# Minibinder substitutions against a Ralstonia winged helix-turn-helix domain

A helical surface of alanines and aliphatic side chains, edged with acids and hydroxyls, poses a chemical problem: a partner must cover the nonpolar patch without stranding the polar groups around it. Here that surface belonged to a winged helix-turn-helix domain-containing protein from Ralstonia, and the partner was a 66-residue minibinder. All structures and binding outcomes were predictions from modelled interfaces, not measurements.

Target sequence: MKTYNADGLRAYHKARREAAVKAMLDLLEASGEAGVTQAEISSITGASKRTVHRRLDELRDLGKVHIWTWRRVFKALVPVYRVGDGPDADRSVRKVADAEKEDAEAAARAEMRRRHEAWESKWRPHRDAAAAWITV

Starting binder: SRRRMAYLRLVYYIHLPPELFARLAREQGYSTKPKEFLKQFQALSDEEADRLDAVFKEAFSRELSQ

This is the structural model for those sequences.
Amino acid sequence: MKTYNADGLRAYHKARREAAVKAMLDLLEASGEAGVTQAEISSITGASKRTVHRRLDELRDLGKVHIWTWRRVFKALVPVYRVGDGPDADRSVRKVADAEKEDAEAAARAEMRRRHEAWESKWRPHRDAAAAWITV
Amino acid sequence: SRRRMAYLRLVYYIHLPPELFARLAREQGYSTKPKEFLKQFQALSDEEADRLDAVFKEAFSRELSQ
């Protein structure tokens, strides 16, 4: 500790905070086009997720970083950050695209089921139904 | 990737605090100048890069733990 008076202690902590913010910007610049997530920054820096989130929000408000894209991790979309004041990528656009894909897959499964049921219905002779069940 | 994460970690560490970085780099036989060190790191084999990352990560974890 260099000093213990109140003004000196405030200056020391301010300097430490400013260095940490600059170091975070340097790592974001080095991350390049791939960018980084909050979890990656937390892993790199050792800072808590809450601290990382707060720092990123401050940097976004200053126009120094932005959300470049959203990445699917398990059941969630997580933001991927890049340096710069570009527009934040829209989470709801990605959410809509994912929902449309799921609806299309569900419709495909339903169509496959209808085709199978139709095929099965035509295949069984309807008539003499009891005898058909015995022979197969 | 593991190599990318190690690189970004070193970029973060170089200025926090710079005296620890310089001491560790010298002890490991690498440049104490940040830009030169990062070039040296990028040229390392994956095995040496992992070893060096572990050494720096351990030392900086203790120093930055407050």
């Amino acid at each position: 500790m260099k000093t213990y008076n109140a003004d000196g202690l405030r200056a020391y902590h301010k300097a430490r905070r400013e260095a940490a913010v600059k170091a975070m910007l340097d790592l974001l610049e080095a991350s390049g086009e791939a960018g980084v997530t909050q979890a990656e920054i937390s892993s790199i820096t050792g800072a808590s997720k809450r601290t990382v989130h707060r720092r990123l929000d401050e940097l976004r408000d200053l126009g120094k970083v932005h959300i470049w894209t959203w990445r699917r991790v398990f059941k969630a979309l997580v933001p991927v950050y890049r340096v710069g004041d570009g527009p934040d990528a829209d989470r709801s656009v990605r959410k809509v695209a994912d929902a449309e894909k799921e609806d299309a897959e569900a419709a495909a499964r339903a169509e496959m089921r209808r085709r199978h049921e139709a095929w099965e219905s035509k295949w069984r002779p309807h008539r003499d139904a009891a005898a058909a069940w015995i022979t197969v | 990737s593991r190599r990318r994460m190690a690189y970004l970690r070193l970029v973060y560490y170089i200025h926090l605090p710079p005296e620890l970085f310089a001491r560790l780099a010298r002890e490991q036989g690498y440049s104490t100048k940040p830009k030169e060190f990062l070039k040296q790191f990028q040229a390392l084999s994956d095995e040496e890069a992992d070893r060096l990352d572990a050494v720096f990560k351990e030392a900086f974890s203790r120093e930055l733990s407050q």

Residues below belong to the binder unless assigned to the target. The starting design engaged through helix 1, with R4 hydrogen-bonded to the target backbone and M5, L8, R9, V11, Y12 and L16 resting against the surface. Each mutant was built on the running best and compared with it.

## 1. M5→K/L8→F

The M5→K/L8→F mutant was predicted to bind far less avidly than the starting design. M5 had lain against target E40 and I44, and L8 against target L27, A30, S31 and I44. The mutant could not be placed reliably. Added charge or aromatic bulk may have disturbed this patch, but the substitutions were not separated.

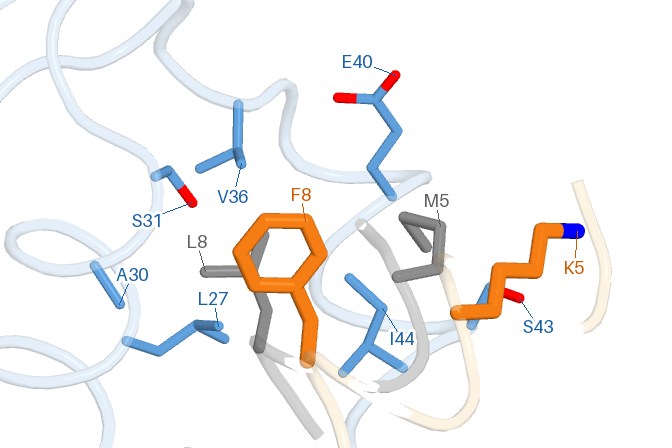
L8→F and M5→K near target L27, A30, S31, E40 and I44, with old side chains gray, new ones orange and target residues blue. Only one of the repeated predictions is pictured each time, with dashes for its possible hydrogen bonds; a bond that most other predictions lack is treated as absent in the text.

## 2. Y13→F

Y13→F yielded a tighter predicted binder and became the running best. Y13, in helix 1, had only grazed target I44, whereas phenylalanine brushed both target I44 and T45. Removing the hydroxyl plausibly suited this largely nonpolar edge, although the contacts remained light.

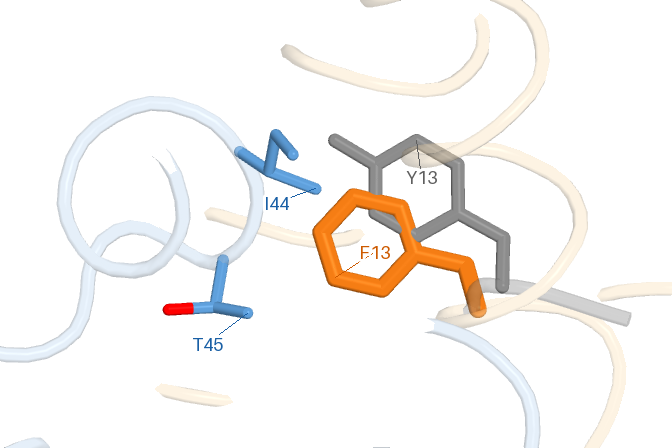
Y13→F beside target I44 and T45.

## 3. F13→Y/D53→V

With F13→Y/D53→V, predicted binding declined, and the mutant was dropped. The restored tyrosine lost the light contact with target T45, while position 53, in helix 4, had no consistent target contact either way. Elsewhere, Y12 traded target M24 and L27 for target I44, L8 gained target L27, and R9 lost its hydrogen bond to the target I44 backbone. The decline fitted mutant 2, though D53→V could have contributed.

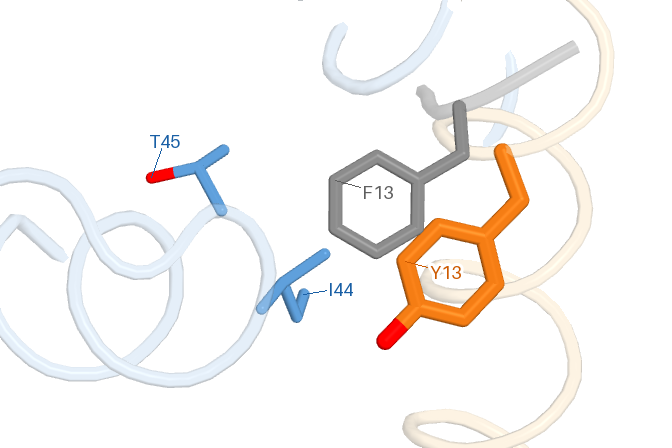
F13→Y beside target I44 and T45.

## 4. R4→F/Y12→F

Introduced into the running best, R4→F/Y12→F produced a large loss in predicted binding. R4 had hydrogen-bonded to the backbone of target S31 and G35; F4, lacking a side-chain donor, merely leaned on target S31. F12 kept the tyrosine's contacts with target A23, M24, L27 and T45. The lost hydrogen bonds were the more visible suspect, but a role for the Y12 hydroxyl was not excluded.

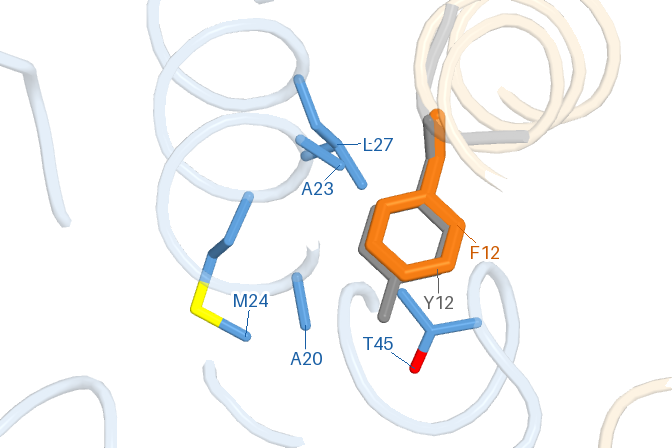
Y12→F among target A20, A23, M24, L27 and T45.

## 5. L8→V/R9→W

The computed outcome for L8→V/R9→W was strongly negative for binding. L8 had touched target A30, S31 and I44, and R9 had lain along target I44, hydrogen-bonding to the backbone of target S43 and I44. No trustworthy complex emerged. Valine's shorter reach or the loss of arginine's flexible donor group could each have been responsible.

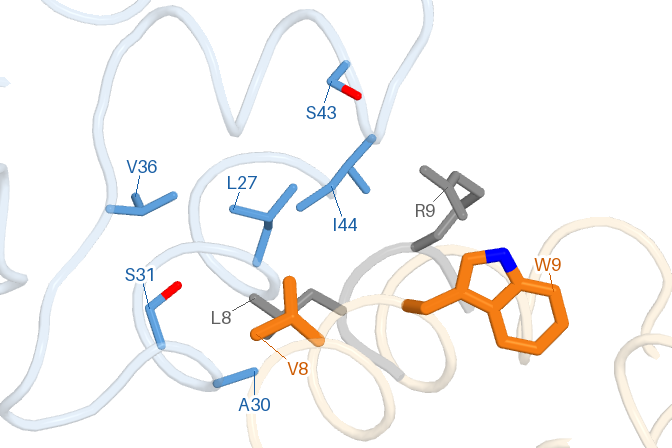
L8→V and R9→W near target A30, S31, S43 and I44.

## 6. D53→V

The D53→V mutant was expected to bind much less avidly than the running best. Neither residue held a contact with the target, and H15 actually gained contacts with target A23 and D26, so the interface did not explain the loss. Valine, a poor helix former, may have unsettled helix 4. Curiously, the penalty exceeded that of mutant 3, which also carried it.

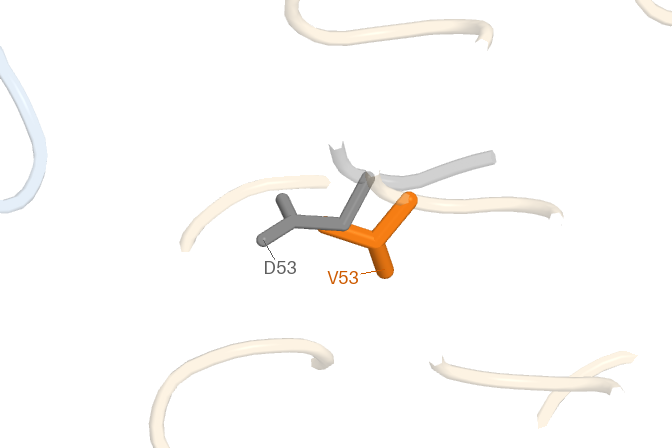
D53→V, with no target residue close enough to be drawn.

## 7. R9→Q

R9→Q yielded a looser predicted binder and was discarded. Glutamine still lay against target I44 and hydrogen-bonded to its backbone, but lost the bond to target S43. Arginine's longer side chain, with several donors, probably bridged the two backbone positions more easily.

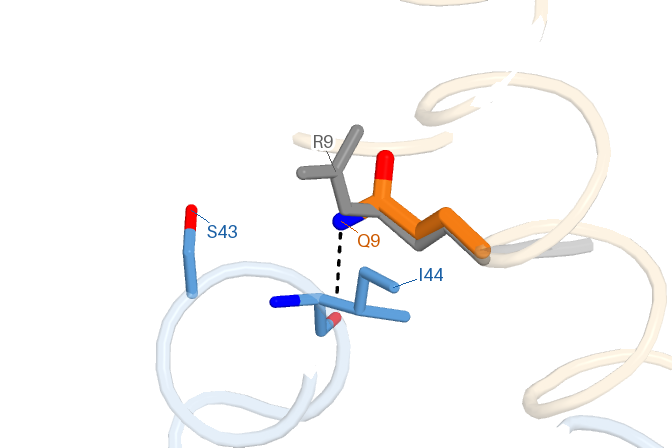
R9→Q beside target S43 and I44.

## 8. Y7→F/L8→F/L16→Q

After Y7→F/L8→F/L16→Q, predicted binding fell steeply. Y7 had skimmed target A30, L8 had met target A30, S31 and I44, and L16 had covered target A19, A20 and A23. As with the earlier F8 mutant, the binder found no dependable position. However, a polar amide facing three alanines was also a plausible liability.

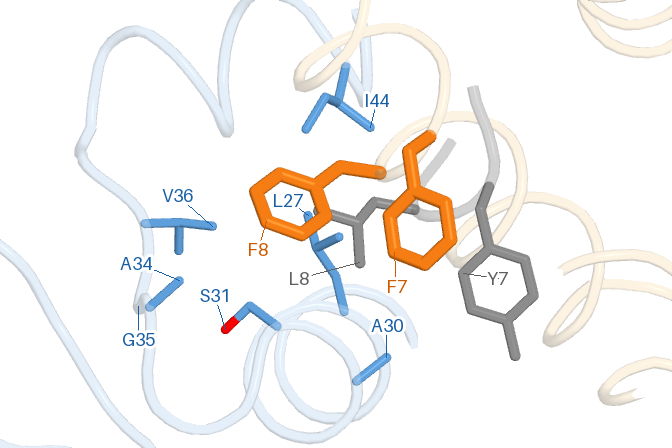
L8→F and Y7→F near target L27, A30, S31 and I44.

## 9. R4→Y/F13→M/H15→N

R4→Y/F13→M/H15→N produced a large loss in computed binding. Y4 lay against target S31 and kept a hydrogen bond to its backbone, but lost the one to target G35. M13 gave up the light contacts with target I44 and T45, and target L27 passed from Y12 to L8. N15 formed a hydrogen bond to target D26, which histidine had only grazed, but this evidently did not compensate.

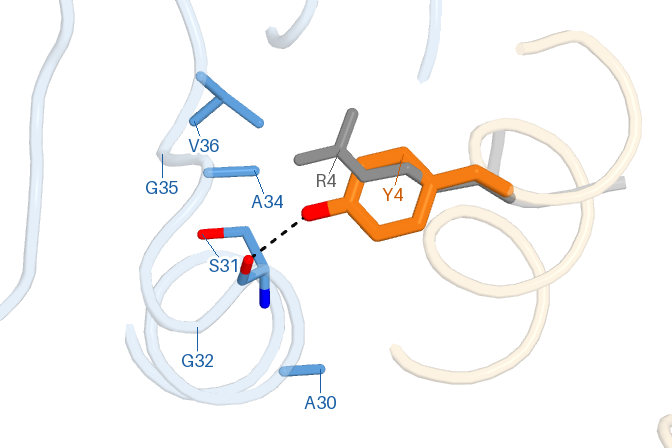
R4→Y near target S31, A34, G35 and V36.

## 10. Y7→L/L8→Q/R9→K

For Y7→L/L8→Q/R9→K, the computed effect on binding was sharply negative. These positions had spanned target A30, S31, S43 and I44, and the mutant's placement was too uncertain to assign new contacts. Glutamine brought polarity to a mostly nonpolar patch, and lysine kept arginine's charge without its broad hydrogen-bonding group. Either might have mattered.

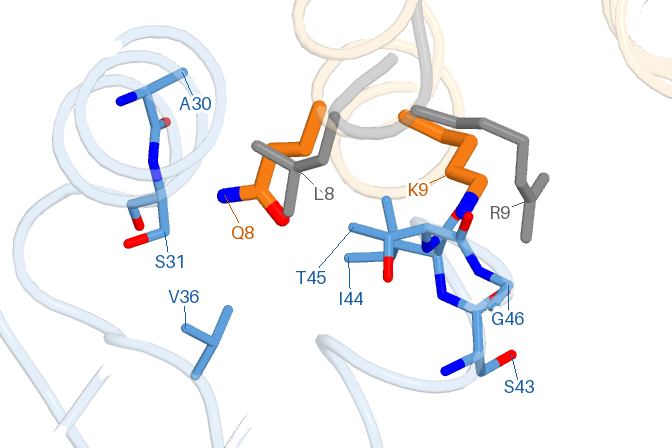
L8→Q and R9→K, laid onto the earlier design's pose, near target A30, S31, S43 and I44.

## 11. R4→M/L8→I/V11→A

The R4→M/L8→I/V11→A mutant was predicted to bind far less avidly than the running best. No reliable arrangement was found. Methionine could not replace R4's hydrogen bonds, isoleucine moved the branch point of the side chain facing target A30, S31 and I44, and alanine shortened the one against target D26 and A30. Their individual effects were unresolved.

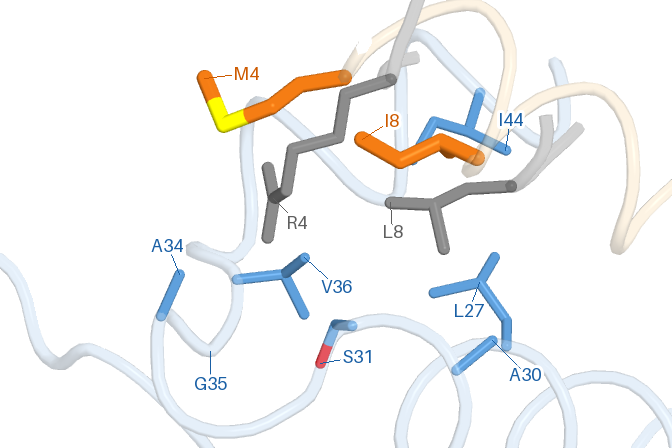
L8→I and R4→M, laid onto the earlier design's pose, near target A30, S31, G35 and I44.

## 12. L8→K

L8→K yielded a much looser predicted binder. Leucine's seat among target A30, S31 and I44 gave way to an uncertain placement. This single substitution showed that position 8 mattered in its own right, probably because compact hydrocarbon suited a spot where a charged amine would be costly to bury.

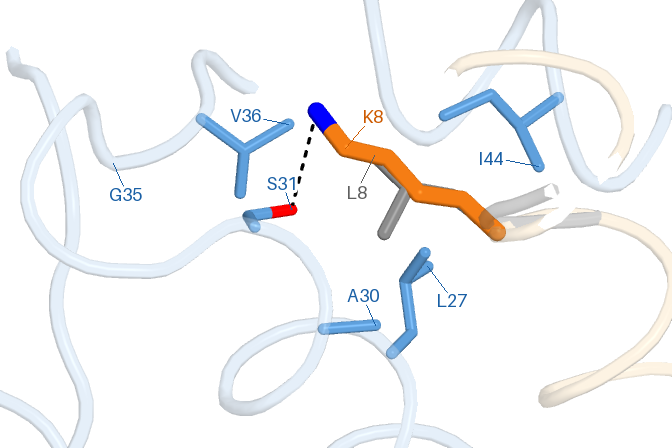
L8→K among target L27, A30, S31 and I44.

## 13. Y12→L

With Y12→L, modelled binding declined severely. The tyrosine had spanned target A23, M24, L27 and T45, and the leucine mutant gave no credible complex. Hydrophobicity alone was apparently insufficient; a ring's length and flat face may have been needed to reach both target helices.

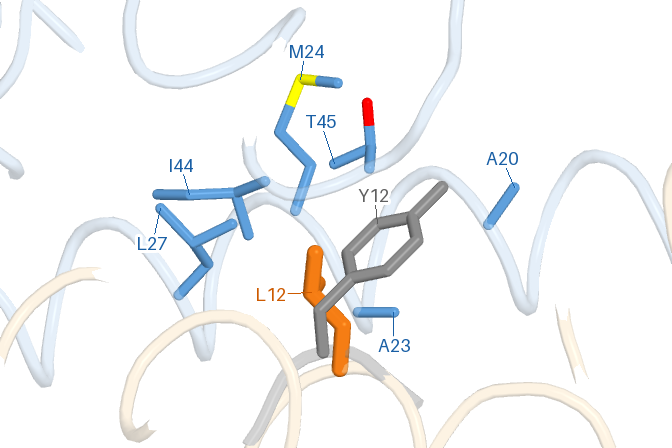
Y12→L, laid onto the earlier design's pose, near target A23, M24, L27 and T45.

## 14. L8→Q/V11→Y

L8→Q/V11→Y produced a heavy loss in predicted binding. L8 and V11 had flanked target A30, with V11 also meeting target D26, and the mutant could not be docked with confidence. Polarity at position 8 and crowding at position 11 were both possible causes.

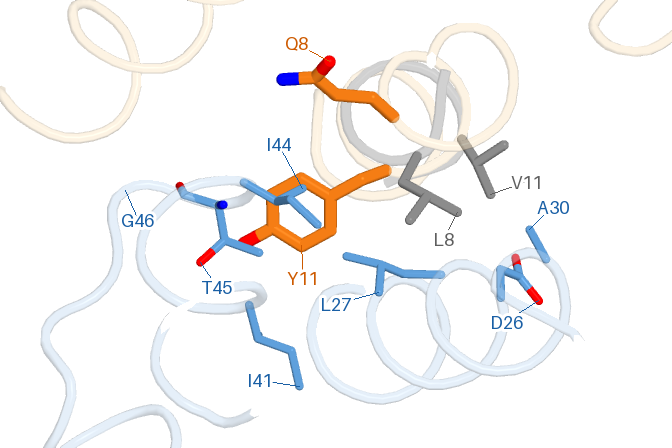
L8→Q and V11→Y, laid onto the earlier design's pose, near target D26, L27, A30 and I44.

## 15. P17→L/E47→A/L64→W

The computed outcome for P17→L/E47→A/L64→W was positive for binding, and all three were carried forward. None of the original residues had engaged the target consistently, nor did L17 in a loop or A47 in helix 4. W64, also in helix 4, reached target R16, where an indole could offer a cation–π interaction. H15 gained contacts with target A23 and D26, while R9 lost its bond to the target I44 backbone. W64 was a plausible contributor but was not tested alone.

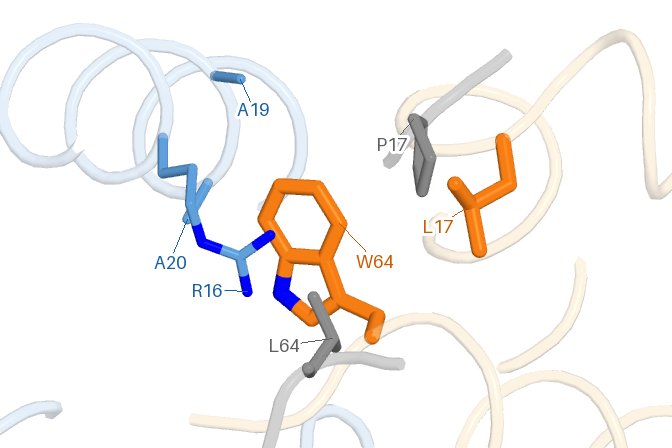
L64→W and P17→L near target R16, A19 and A20.

## 16. V11→A/K33→S

The V11→A/K33→S mutant was expected to bind more avidly and became the running best. V11 had pressed against target D26 and A30; alanine only brushed these and target L27. Loop position 33 made no lasting target contact before or after. The binder shifted, settling F13 against target T45 and drawing H15 away from target A23 and D26. The smaller residue may have permitted this reseating, though K33→S could have contributed. V11→A had also been in mutant 11, suggesting that its companions drove that loss.

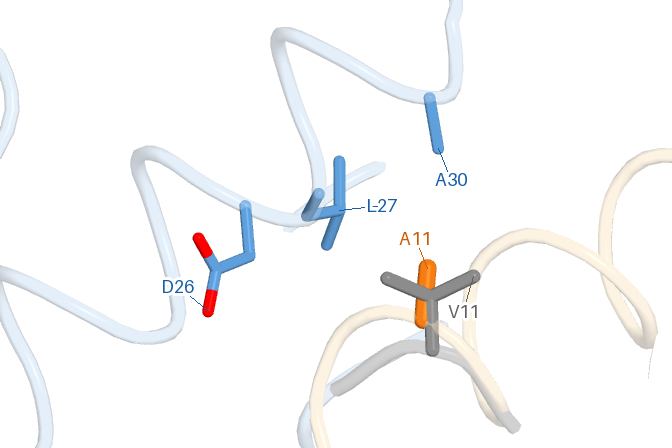
V11→A beside target D26, L27 and A30.

## 17. L8→Y/S65→N

L8→Y/S65→N yielded a far looser predicted binder. L8 had still occupied target A30, S31 and I44, while S65, in helix 4, had only grazed target R16. The mutant's position was unresolved. Given the earlier losses involving position 8, the bulky ring was the likelier cause.

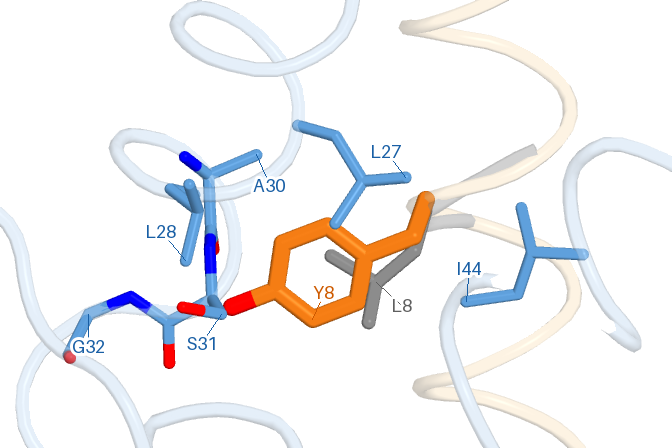
L8→Y, laid onto the earlier design's pose, near target L27, A30, S31 and I44.

## 18. Y12→L

Y12→L, made on the updated running best, again brought a steep decline in predicted binding. This time a complex was modelled, but the binder had moved. L12 kept target L27 and exchanged target A23, M24 and T45 for target D26 and A30. R4 met target E40 and R71, the latter an unfavorable pairing of like charges. L8 lost target A30, R9 lost its nonpolar contact with target I44, and F13 lost target T45. The tyrosine thus appeared to hold helix 1 in register.

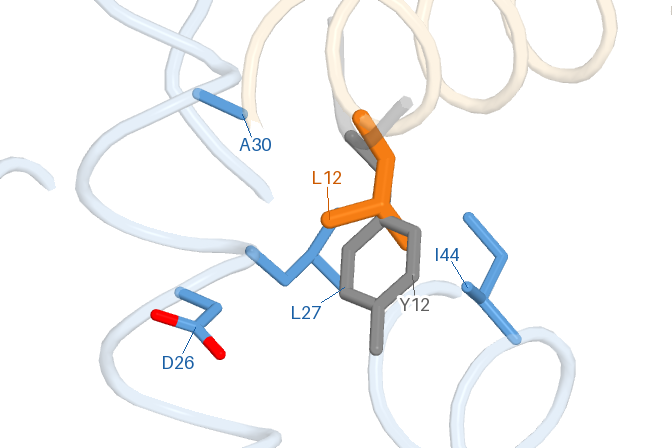
Y12→L, with the old binder laid onto the new pose, near target D26, L27, A30 and I44.

## The resulting design

Mutant 16 was the best overall, carrying Y13→F, P17→L/E47→A/L64→W and V11→A/K33→S. It was predicted to bind far better than the starting design, through a confidently modelled interface.

Final binder: SRRRMAYLRLAYFIHLLPELFARLAREQGYSTSPKEFLKQFQALSDAEADRLDAVFKEAFSREWSQ

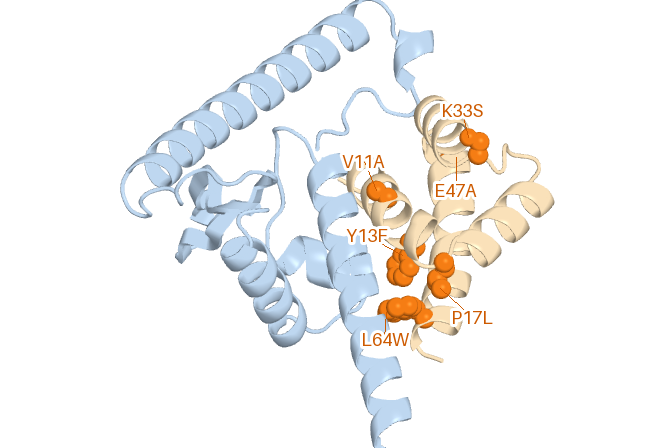
The whole final complex, with the target pale blue, the binder pale orange and side chains that differ from the start as orange spheres.

## What this target wants

The predictions favored a nonpolar stripe on helix 1: M5 against target E40 and I44, L8 against target A30, S31 and I44, Y12 across target A23, M24, L27 and T45, and L16 over target A19 and A23. The evidence was strongest for leucine at position 8 and a large aromatic at position 12. Every mutant replacing L8 fared far worse, although only lysine was tested alone.

At the edges, the models favored arginines able to hydrogen-bond to the target backbone. In the final complex, R4 bonded to target G35 and formed a salt bridge with target E40, while R9 bonded to and lay along target I44. Phenylalanine was preferred to tyrosine at position 13, beside target T45. A small residue at position 11 and W64, which rested against target R16 and hydrogen-bonded to it through its own backbone, were favored only in combination with other substitutions.

The predictions argued against positive charge at position 8, leucine at 12, glutamine at 9 and valine at 53, despite its lack of target contacts. With less certainty, they also disfavored changing the size or branching of L8 or giving up R4.